Side-chain swaps in a nanobody against a Fictibacillus protein

The target is an endospore appendages core domain-containing protein from Fictibacillus.

Target sequence: MKQRARPNLCPASSPPESCSCIYPRNKEPFFPVPPSQPEVITDEISGTIQQPSDGRPVQYWRWLDRENLPAASLTITSQCLSVMDVYVDTTGNGQSDMLVFTISQYGQSRSATLPCIAALEIVCSGHTELCSGRYGLSIHYIKR

Starting nanobody, numbered sequentially along the chain: EVQLVESGGGLVQAGGSLRLSCVASGITSLSIFMAWYRQPPGNERDWVATIHNAHTNYADSVKGRFTVSRDNAKNTLYLQMNSLEPEDTATYYCWDHYYDIWGQGTLVTVSS

Here is the predicted structure of the unmutated complex.
């Protein structure tokens, strides 16, 4: 279903062009110089997770600009029996300051949306020697 | 300058206990992400335990026997080691993720 049918929800006292669609009755291609608007860029990033289950953090993604950290939606899918602890750096200072979530079941996915992310690290521990899975990031930042 | 100093190692018989300390200096509070590693004689350094705030993780070989904890008022990270086995013999190091620094290590020897 497409939205935005318009409305022609107009008060009776309004000119006929004021119906409730957000459309003016007469759309002219007149563009006064608009204020500058920032362009939001979305990048989709994904990859495989493969690392020893030895408690050492492994970094899978980082943002190299020290400012203007992107927002992100993050998804991790486990393909192992090891416990995955998913850490992010939310400030860009090089410290993974947030444990986002833990995945402890084979085949389980977990996702989070973060207002700021500078790096993704994963720590694996448990019974299997190899920790495996997939990660996905949808990041959003302003182009200037 | 930020420094980490481990202490509390020594000789202990199998089945015994030790508590290691790692005191951080040059900072006002411990980093939230710290870990213990150990290097058995003639081998590479192995991970033992990680602490991130209150979240802890352990290598399978020590799970149930070792406990990592911190005392932020003393800028000290601890490793409580119980039911020690001869294979726990190693030099134990603390590691700070943020500064990427290690202590000098403290030797633990477990005799059978």
């Amino acid at each position: 279903m497409k939205q935005r049918a318009r409305p022609n929800l107009c008060p009776a006292s309004s000119p006929p062009e004021s119906c409730s669609c957000i459309y003016p009755r007469n759309k002219e291609p007149f563009f006064p110089v608009p204020p500058s608007q920032p362009e939001v860029i979305t990048d989709e990033i994904s990859g495989t997770i493969q690392q020893p289950s030895d408690g050492r953090p492994v970094q899978y993604w980082r943002w190299l600009d020290r400012e203007n950290l992107p927002a992100a939606s993050l998804t991790i899918t486990s393909q192992c029996l090891s416990v995955m602890d998913v850490y992010v750096d939310t400030t860009g200072n090089g410290q993974s300051d947030m444990l986002v979530f833990t995945i402890s079941q084979y085949g389980q996915s977990r996702s989070a949306t973060l207002p700021c992310i500078a790096a993704l690290e994963i720590v694996c521990s448990g019974h299997t020697e190899l920790c495996s899975g997939r990660y996905g990031l949808s990041i959003h930042y302003i182009k200037r | 300058e930020v420094q980490l100093v481990e202490s509390g190692g020594g000789l202990v018989q199998a089945g015994g206990s030790l508590r290691l300390s790692c005191v951080a200096s040059g900072i006002t509070s411990l980093s939230i992400f710290m870990a213990w590693y150990r290097q058995p004689p003639g081998n590479e350094r192995d991970w033992v335990a990680t602490i991130h705030n209150a979240h802890t993780n352990y290598a399978d070989s020590v799970k149930g026997r070792f406990t990592v904890s911190r005392d932020n008022a003393k800028n000290t990270l601890y490793l409580q080691m119980n039911s020690l086995e001869p294979e726990d013999t190693a030099t134990y190091y603390c590691w700070d993720h943020y500064y990427d620094i290690w202590g000098q290590g403290t030797l633990v020897t477990v005799s059978s």

All structures and binding outcomes described here are computed, not measured.

1. Problem: What does Y98S, in the binder's CDR3, do to the starting design? Solution: The variant ranks worse, so the start remains the running best. Y98 lies against target N93 and Q95, a contact that the much smaller serine probably cannot keep. The variant has no reliable pose to confirm this.

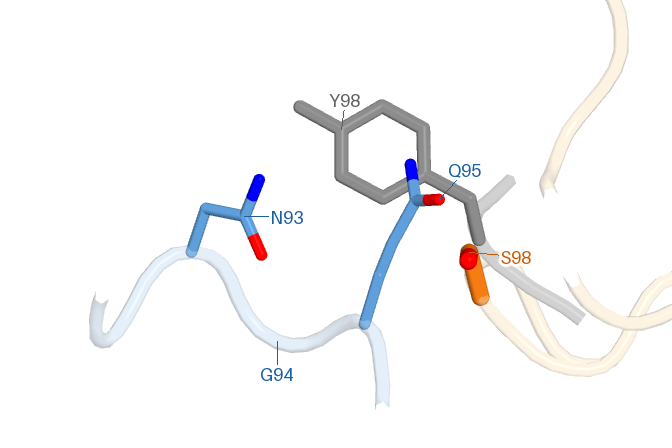
Y98S near target N93, G94 and Q95, with the old side chain in gray, the new one in orange and target residues in blue. Throughout, dashed lines are the polar contacts of just the one model drawn; the text follows the consensus of the predictions, so the two can differ.

2. Problem: How does H52V in CDR2 fare? Solution: It scores below the running best. H52 touches target Y87 and M98 and hydrogen-bonds to the backbone of target S96. Valine's side chain cannot form that bond, a plausible cause, though the variant's placement is uncertain.

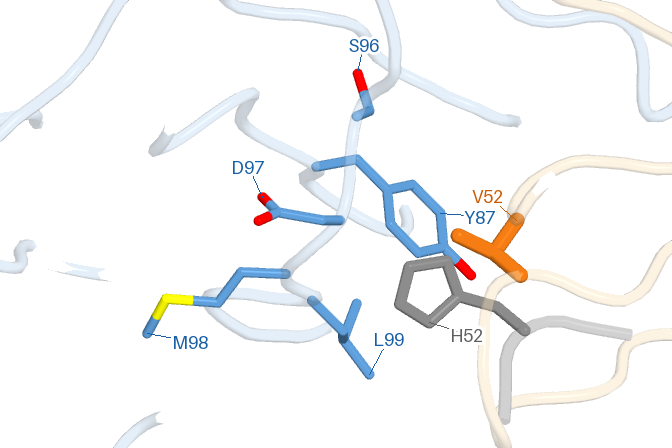
H52V beside target Y87, S96 and M98.

3. Problem: What happens with S31Y/Y98W, which enlarges a residue in both CDR1 and CDR3? Solution: The pair is predicted to be very damaging. S31 only grazes target Q95, while Y98 rests on target N93 and Q95. The bigger rings may crowd this loop, but no dependable pose emerges, and neither swap can be blamed alone.

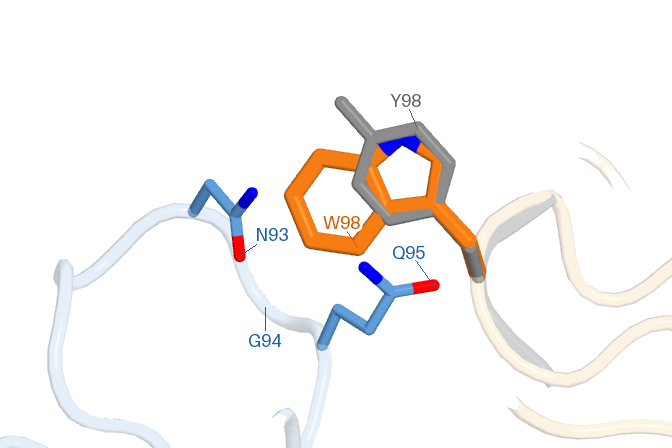
Y98W near target N93, G94 and Q95, with the variant laid onto the earlier design's pose.

4. Problem: How does I32P/H52N, spanning CDR1 and CDR2, compare? Solution: It ranks far worse. The swaps replace the isoleucine against target Q95 and D97 and the histidine against target Y87, S96 and M98. Proline restricts the backbone and asparagine offers less packing surface, so either could matter. The new contacts cannot be trusted.

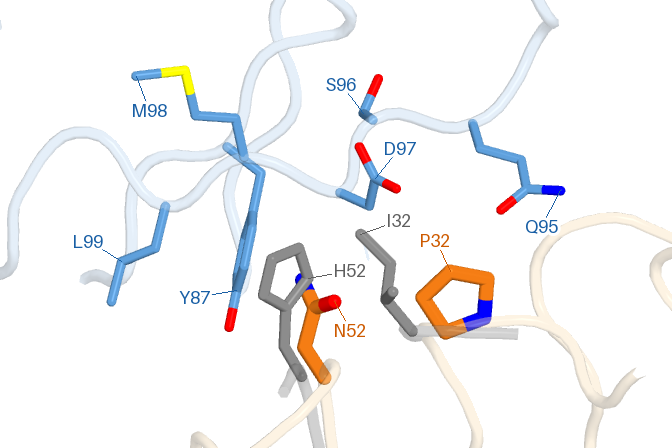
I32P/H52N among target Y87, Q95, S96, D97 and M98.

5. Problem: Does the negative charge of T28D in CDR1 matter? Solution: The swap is predicted to be tolerated, ranking about level with the running best, and is not kept. Neither residue makes lasting contact with the target. Binder F33 picks up a contact with target V123, without evident benefit.

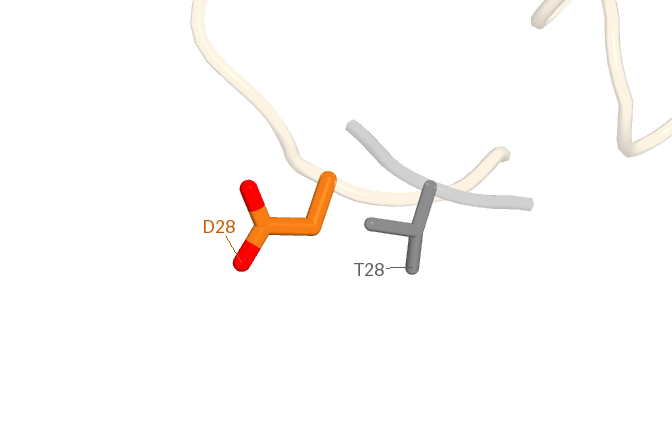
T28D, with no target residue close enough to draw.

6. Problem: What comes of A54D/H97Y, in CDR2 and CDR3? Solution: The variant scores above the start and becomes the running best. Binder position 54 has no stable contact before or after. H97 touches target Q95 and hydrogen-bonds to target E121, whereas Y97 keeps a bond to E121 and packs against both it and target P57. Elsewhere, binder F33 meets target V123, W95 meets target R56, and Y98 bonds to the target S96 backbone, while H55 loses its packing on target D85. The larger ring may seat CDR3 better, but the two swaps are not tested separately.

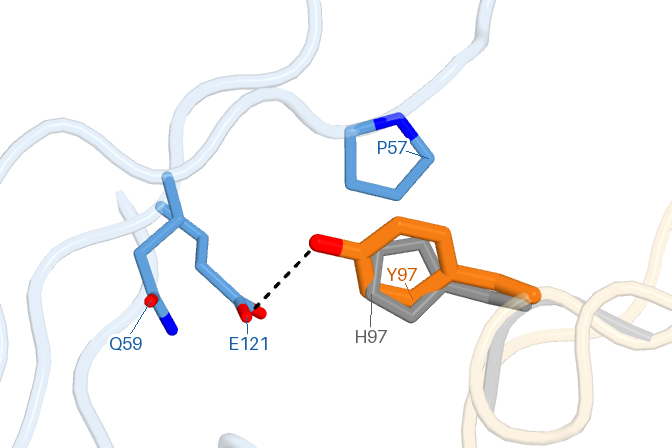
H97Y near target P57, Q59 and E121, with the old binder laid onto the new pose.

7. Problem: What if F33M/Y98N removes a ring from both CDR1 and CDR3? Solution: The result scores far below the running best. M33 keeps target Y87 and V123 but loses P57. N98 still touches target Q95 but gives up the tyrosine's bonds to target E121 and the S96 backbone. Binder Y97 takes over the S96 bond, yet I32 lets go of target Q95 and T50 loses its bond to target G55. The rings may therefore help position their neighbours.

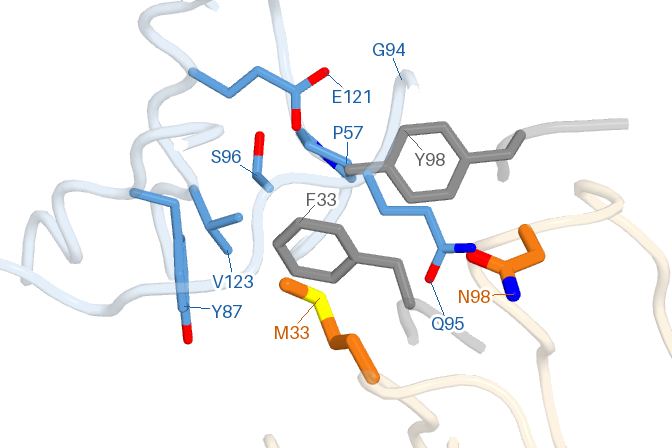
F33M/Y98N with target P57, Y87, Q95, S96, E121 and V123.

8. Problem: What does one added hydroxyl, F33Y, do in CDR1? Solution: It is predicted to be strongly damaging. F33 nestles among target P57, Y87 and V123, a largely nonpolar patch that may offer a hydroxyl neither room nor a partner. The model cannot place the variant with confidence.

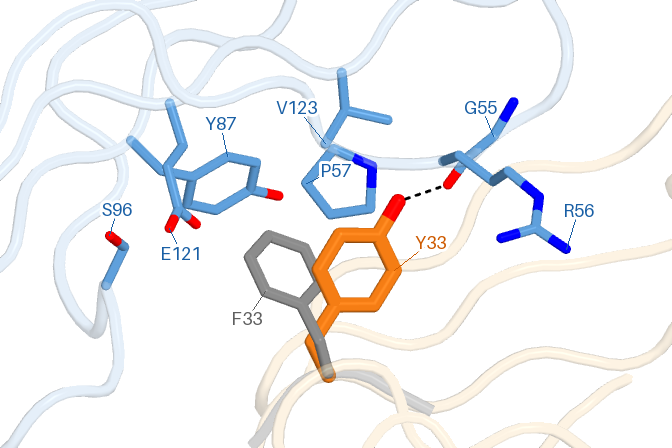
F33Y facing target P57, Y87 and V123.

9. Problem: Where does W95Y, at the start of CDR3, rank? Solution: It ranks better and is carried forward. W95 leans on target R56 and P57, while the smaller Y95 hydrogen-bonds to R56. Binder Y97 gains packing on that arginine and loses its contacts with target E121, and binder H55 and N57 add packing on target D85 and S125, respectively. The smaller ring may let the surrounding interface settle more closely.

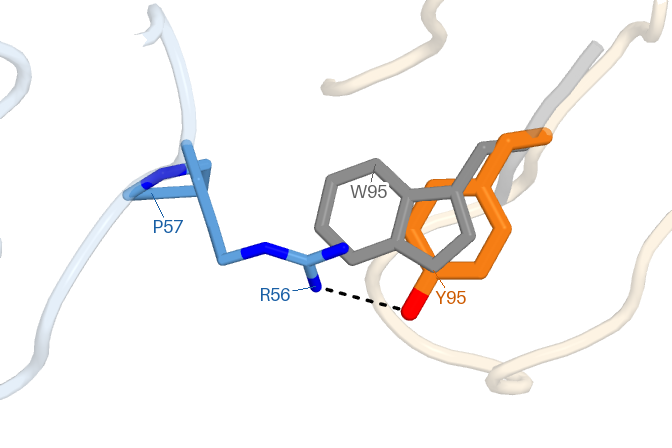
W95Y next to target R56 and P57.

10. Problem: How does the CDR2 pair T50D/N57W perform? Solution: It ranks far worse than the running best. T50 hydrogen-bonds to the backbone of target G55, and N57 to target D85 and S125. Aspartate brings negative charge near target D54, and tryptophan puts bulk where a small amide fits. Either might disrupt these bonds, though no clear pose shows how.

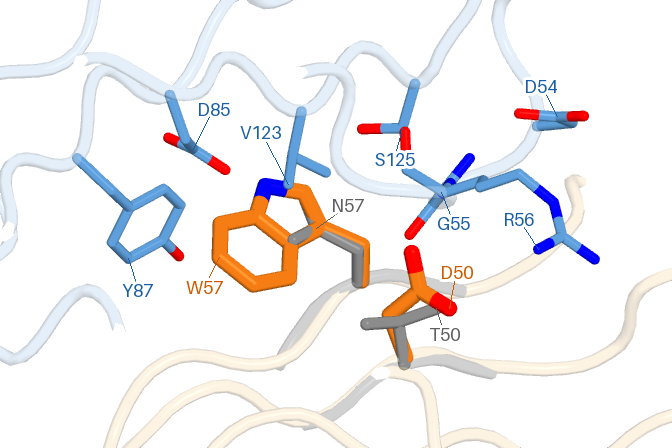
T50D/N57W near target D54, G55, D85 and S125, with the variant laid onto the earlier design's pose.

11. Problem: What is the effect of S31K/Y98H, in CDR1 and CDR3? Solution: Together they are predicted to be highly damaging. In the running best, S31 hydrogen-bonds to target Q95, and Y98 to target E121 and the S96 backbone. Histidine may be too short to do the same, but the lysine could also contribute, and the variant's position is unresolved.

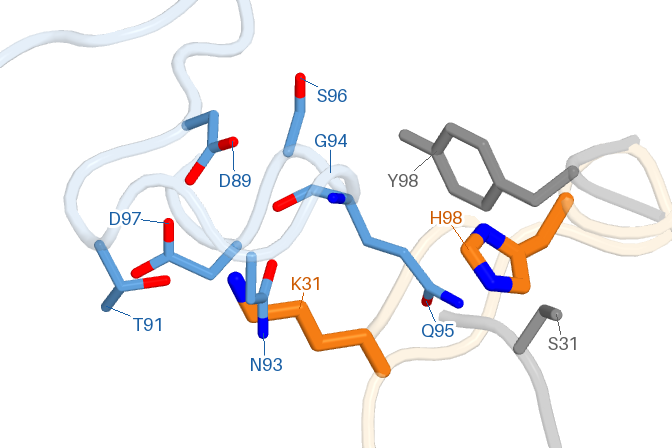
S31K/Y98H near target N93, Q95, S96 and D97, with the variant laid onto the earlier design's pose.

12. Problem: What follows from Y99R in CDR3? Solution: The swap is predicted to be advantageous and joins the running best. Neither side chain holds a steady contact, and the bonds from binder S31 to target Q95 and from binder Y95 to target R56 disappear. The contacts do not explain the gain.

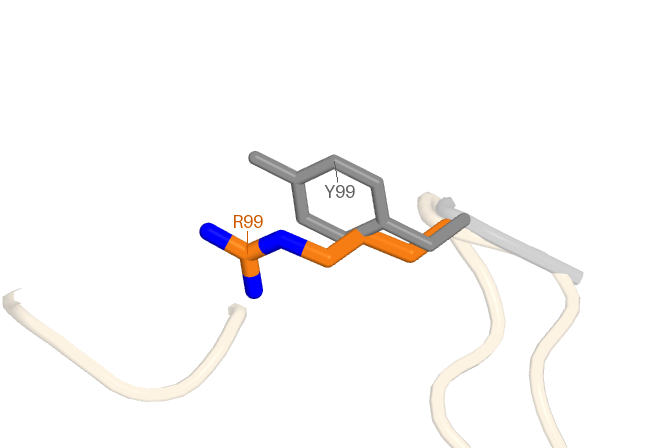
Y99R, with no target residue near enough to show.

13. Problem: How does Y97K, a lysine in CDR3, compare? Solution: This variant scores far below the running best. Y97 now lies against target R56 and P57 and bonds to the backbone of target G55. Lysine lacks the flat ring and may be repelled by R56, although there is no trustworthy pose to check.

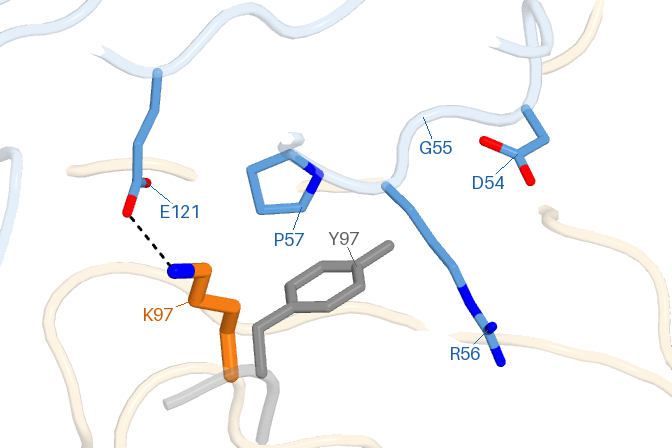
Y97K near target G55, R56, P57 and E121.

14. Problem: What do the adjacent CDR1 swaps I32P/F33L do? Solution: They rank far worse. P32 still touches target Q95 but loses the backbone hydrogen bond to it and the packing on target D97. L33 keeps target P57 but loses Y87 and V123. Binder H52 gains packing on target S96, while T50 and Y98 lose some of theirs. Proline's missing backbone NH and leucine's smaller surface are both plausible causes.

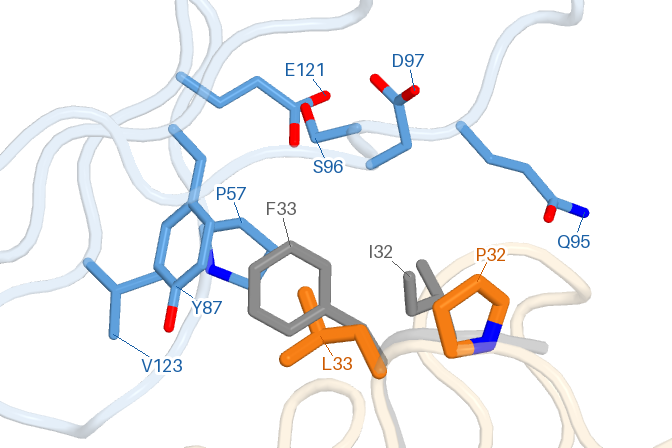
I32P/F33L with target P57, Y87, Q95, D97 and V123.

15. Problem: How does arginine fare in CDR3, as Y97R? Solution: It is predicted to be severely damaging. R97 keeps contact with target P57 and forms a salt bridge with target E121, but loses the tyrosine's hold on target G55 and R56. Binder Y37 trades its hydrogen bond to R56 for packing, and T50 and H55 lose packing while Y98 gains some. The salt bridge apparently cannot make up for the aromatic ring.

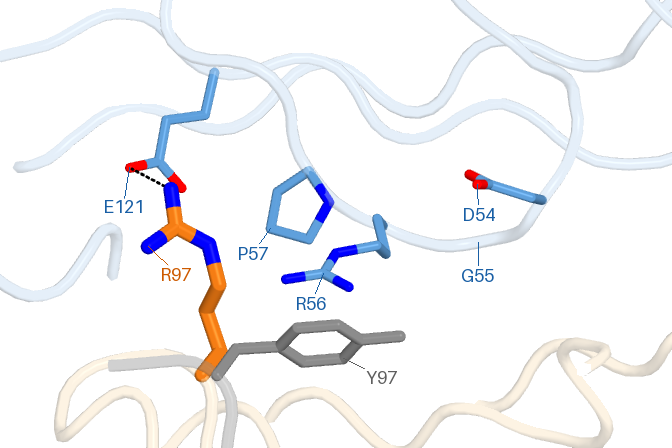
Y97R near target G55, R56, P57 and E121.

16. Problem: What if Y98F removes only a hydroxyl from CDR3? Solution: The variant scores far below the running best. Y98 rests on target Q95 and E121 and hydrogen-bonds to E121 and the target S96 backbone. Phenylalanine keeps the ring yet yields no convincing pose, which suggests that the hydroxyl's bonding is central.

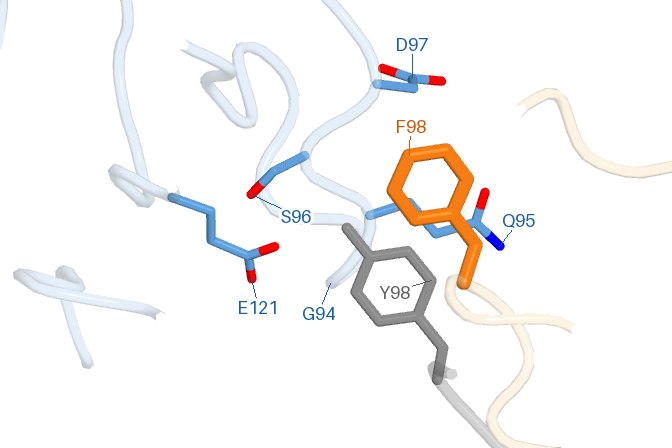
Y98F beside target Q95, S96 and E121.

The overall best design carries A54D/W95Y/H97Y/Y99R. It ranks far better than the start, and its interface is predicted with confidence.

Final sequence: EVQLVESGGGLVQAGGSLRLSCVASGITSLSIFMAWYRQPPGNERDWVATIHNDHTNYADSVKGRFTVSRDNAKNTLYLQMNSLEPEDTATYYCYDYYRDIWGQGTLVTVSS

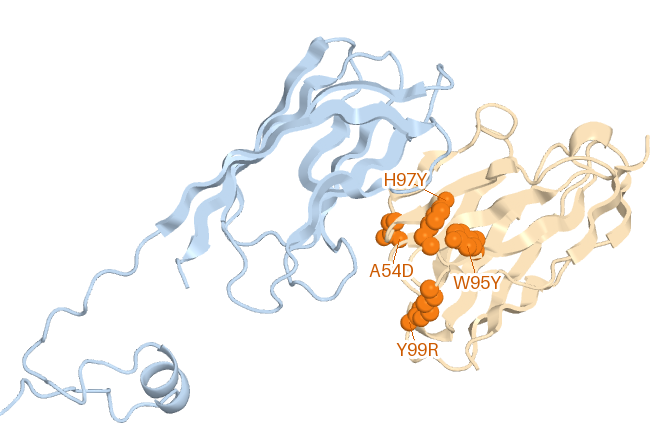
The whole final complex, with the target in pale blue, the binder in pale orange and the side chains that differ from the start as orange spheres.

Against this target, the predictions favor a closely fitted set of aromatic residues. Binder F33 covers target P57, Y87 and V123. Y97 lies on target R56 and P57 and bonds to the G55 backbone, while Y98 bonds to target E121 and the S96 backbone. At binder position 95, tyrosine is preferred to tryptophan.

Around these rings, the predictions favor keeping the polar CDR2 residues: T50 for target G55, H52 for target Y87 and S96, H55 for target D85, and N57 for target D85 and S125. Of these, only H52 is tested alone. Binder I32 holds target Q95 and D97, framework Y37 bonds to target R56, and framework W47 covers target D54, G55 and S125. Away from the contacts, charge is accepted at binder positions 28 and 54, and arginine is favored at 99.

The predictions argue against adding a hydroxyl at binder position 33, removing it at 98, placing a positive charge at 97, or using valine at 52. Paired swaps that put proline at 32, a large residue at 31, or aspartate at 50 with tryptophan at 57 also rank far worse, though their individual effects are unknown.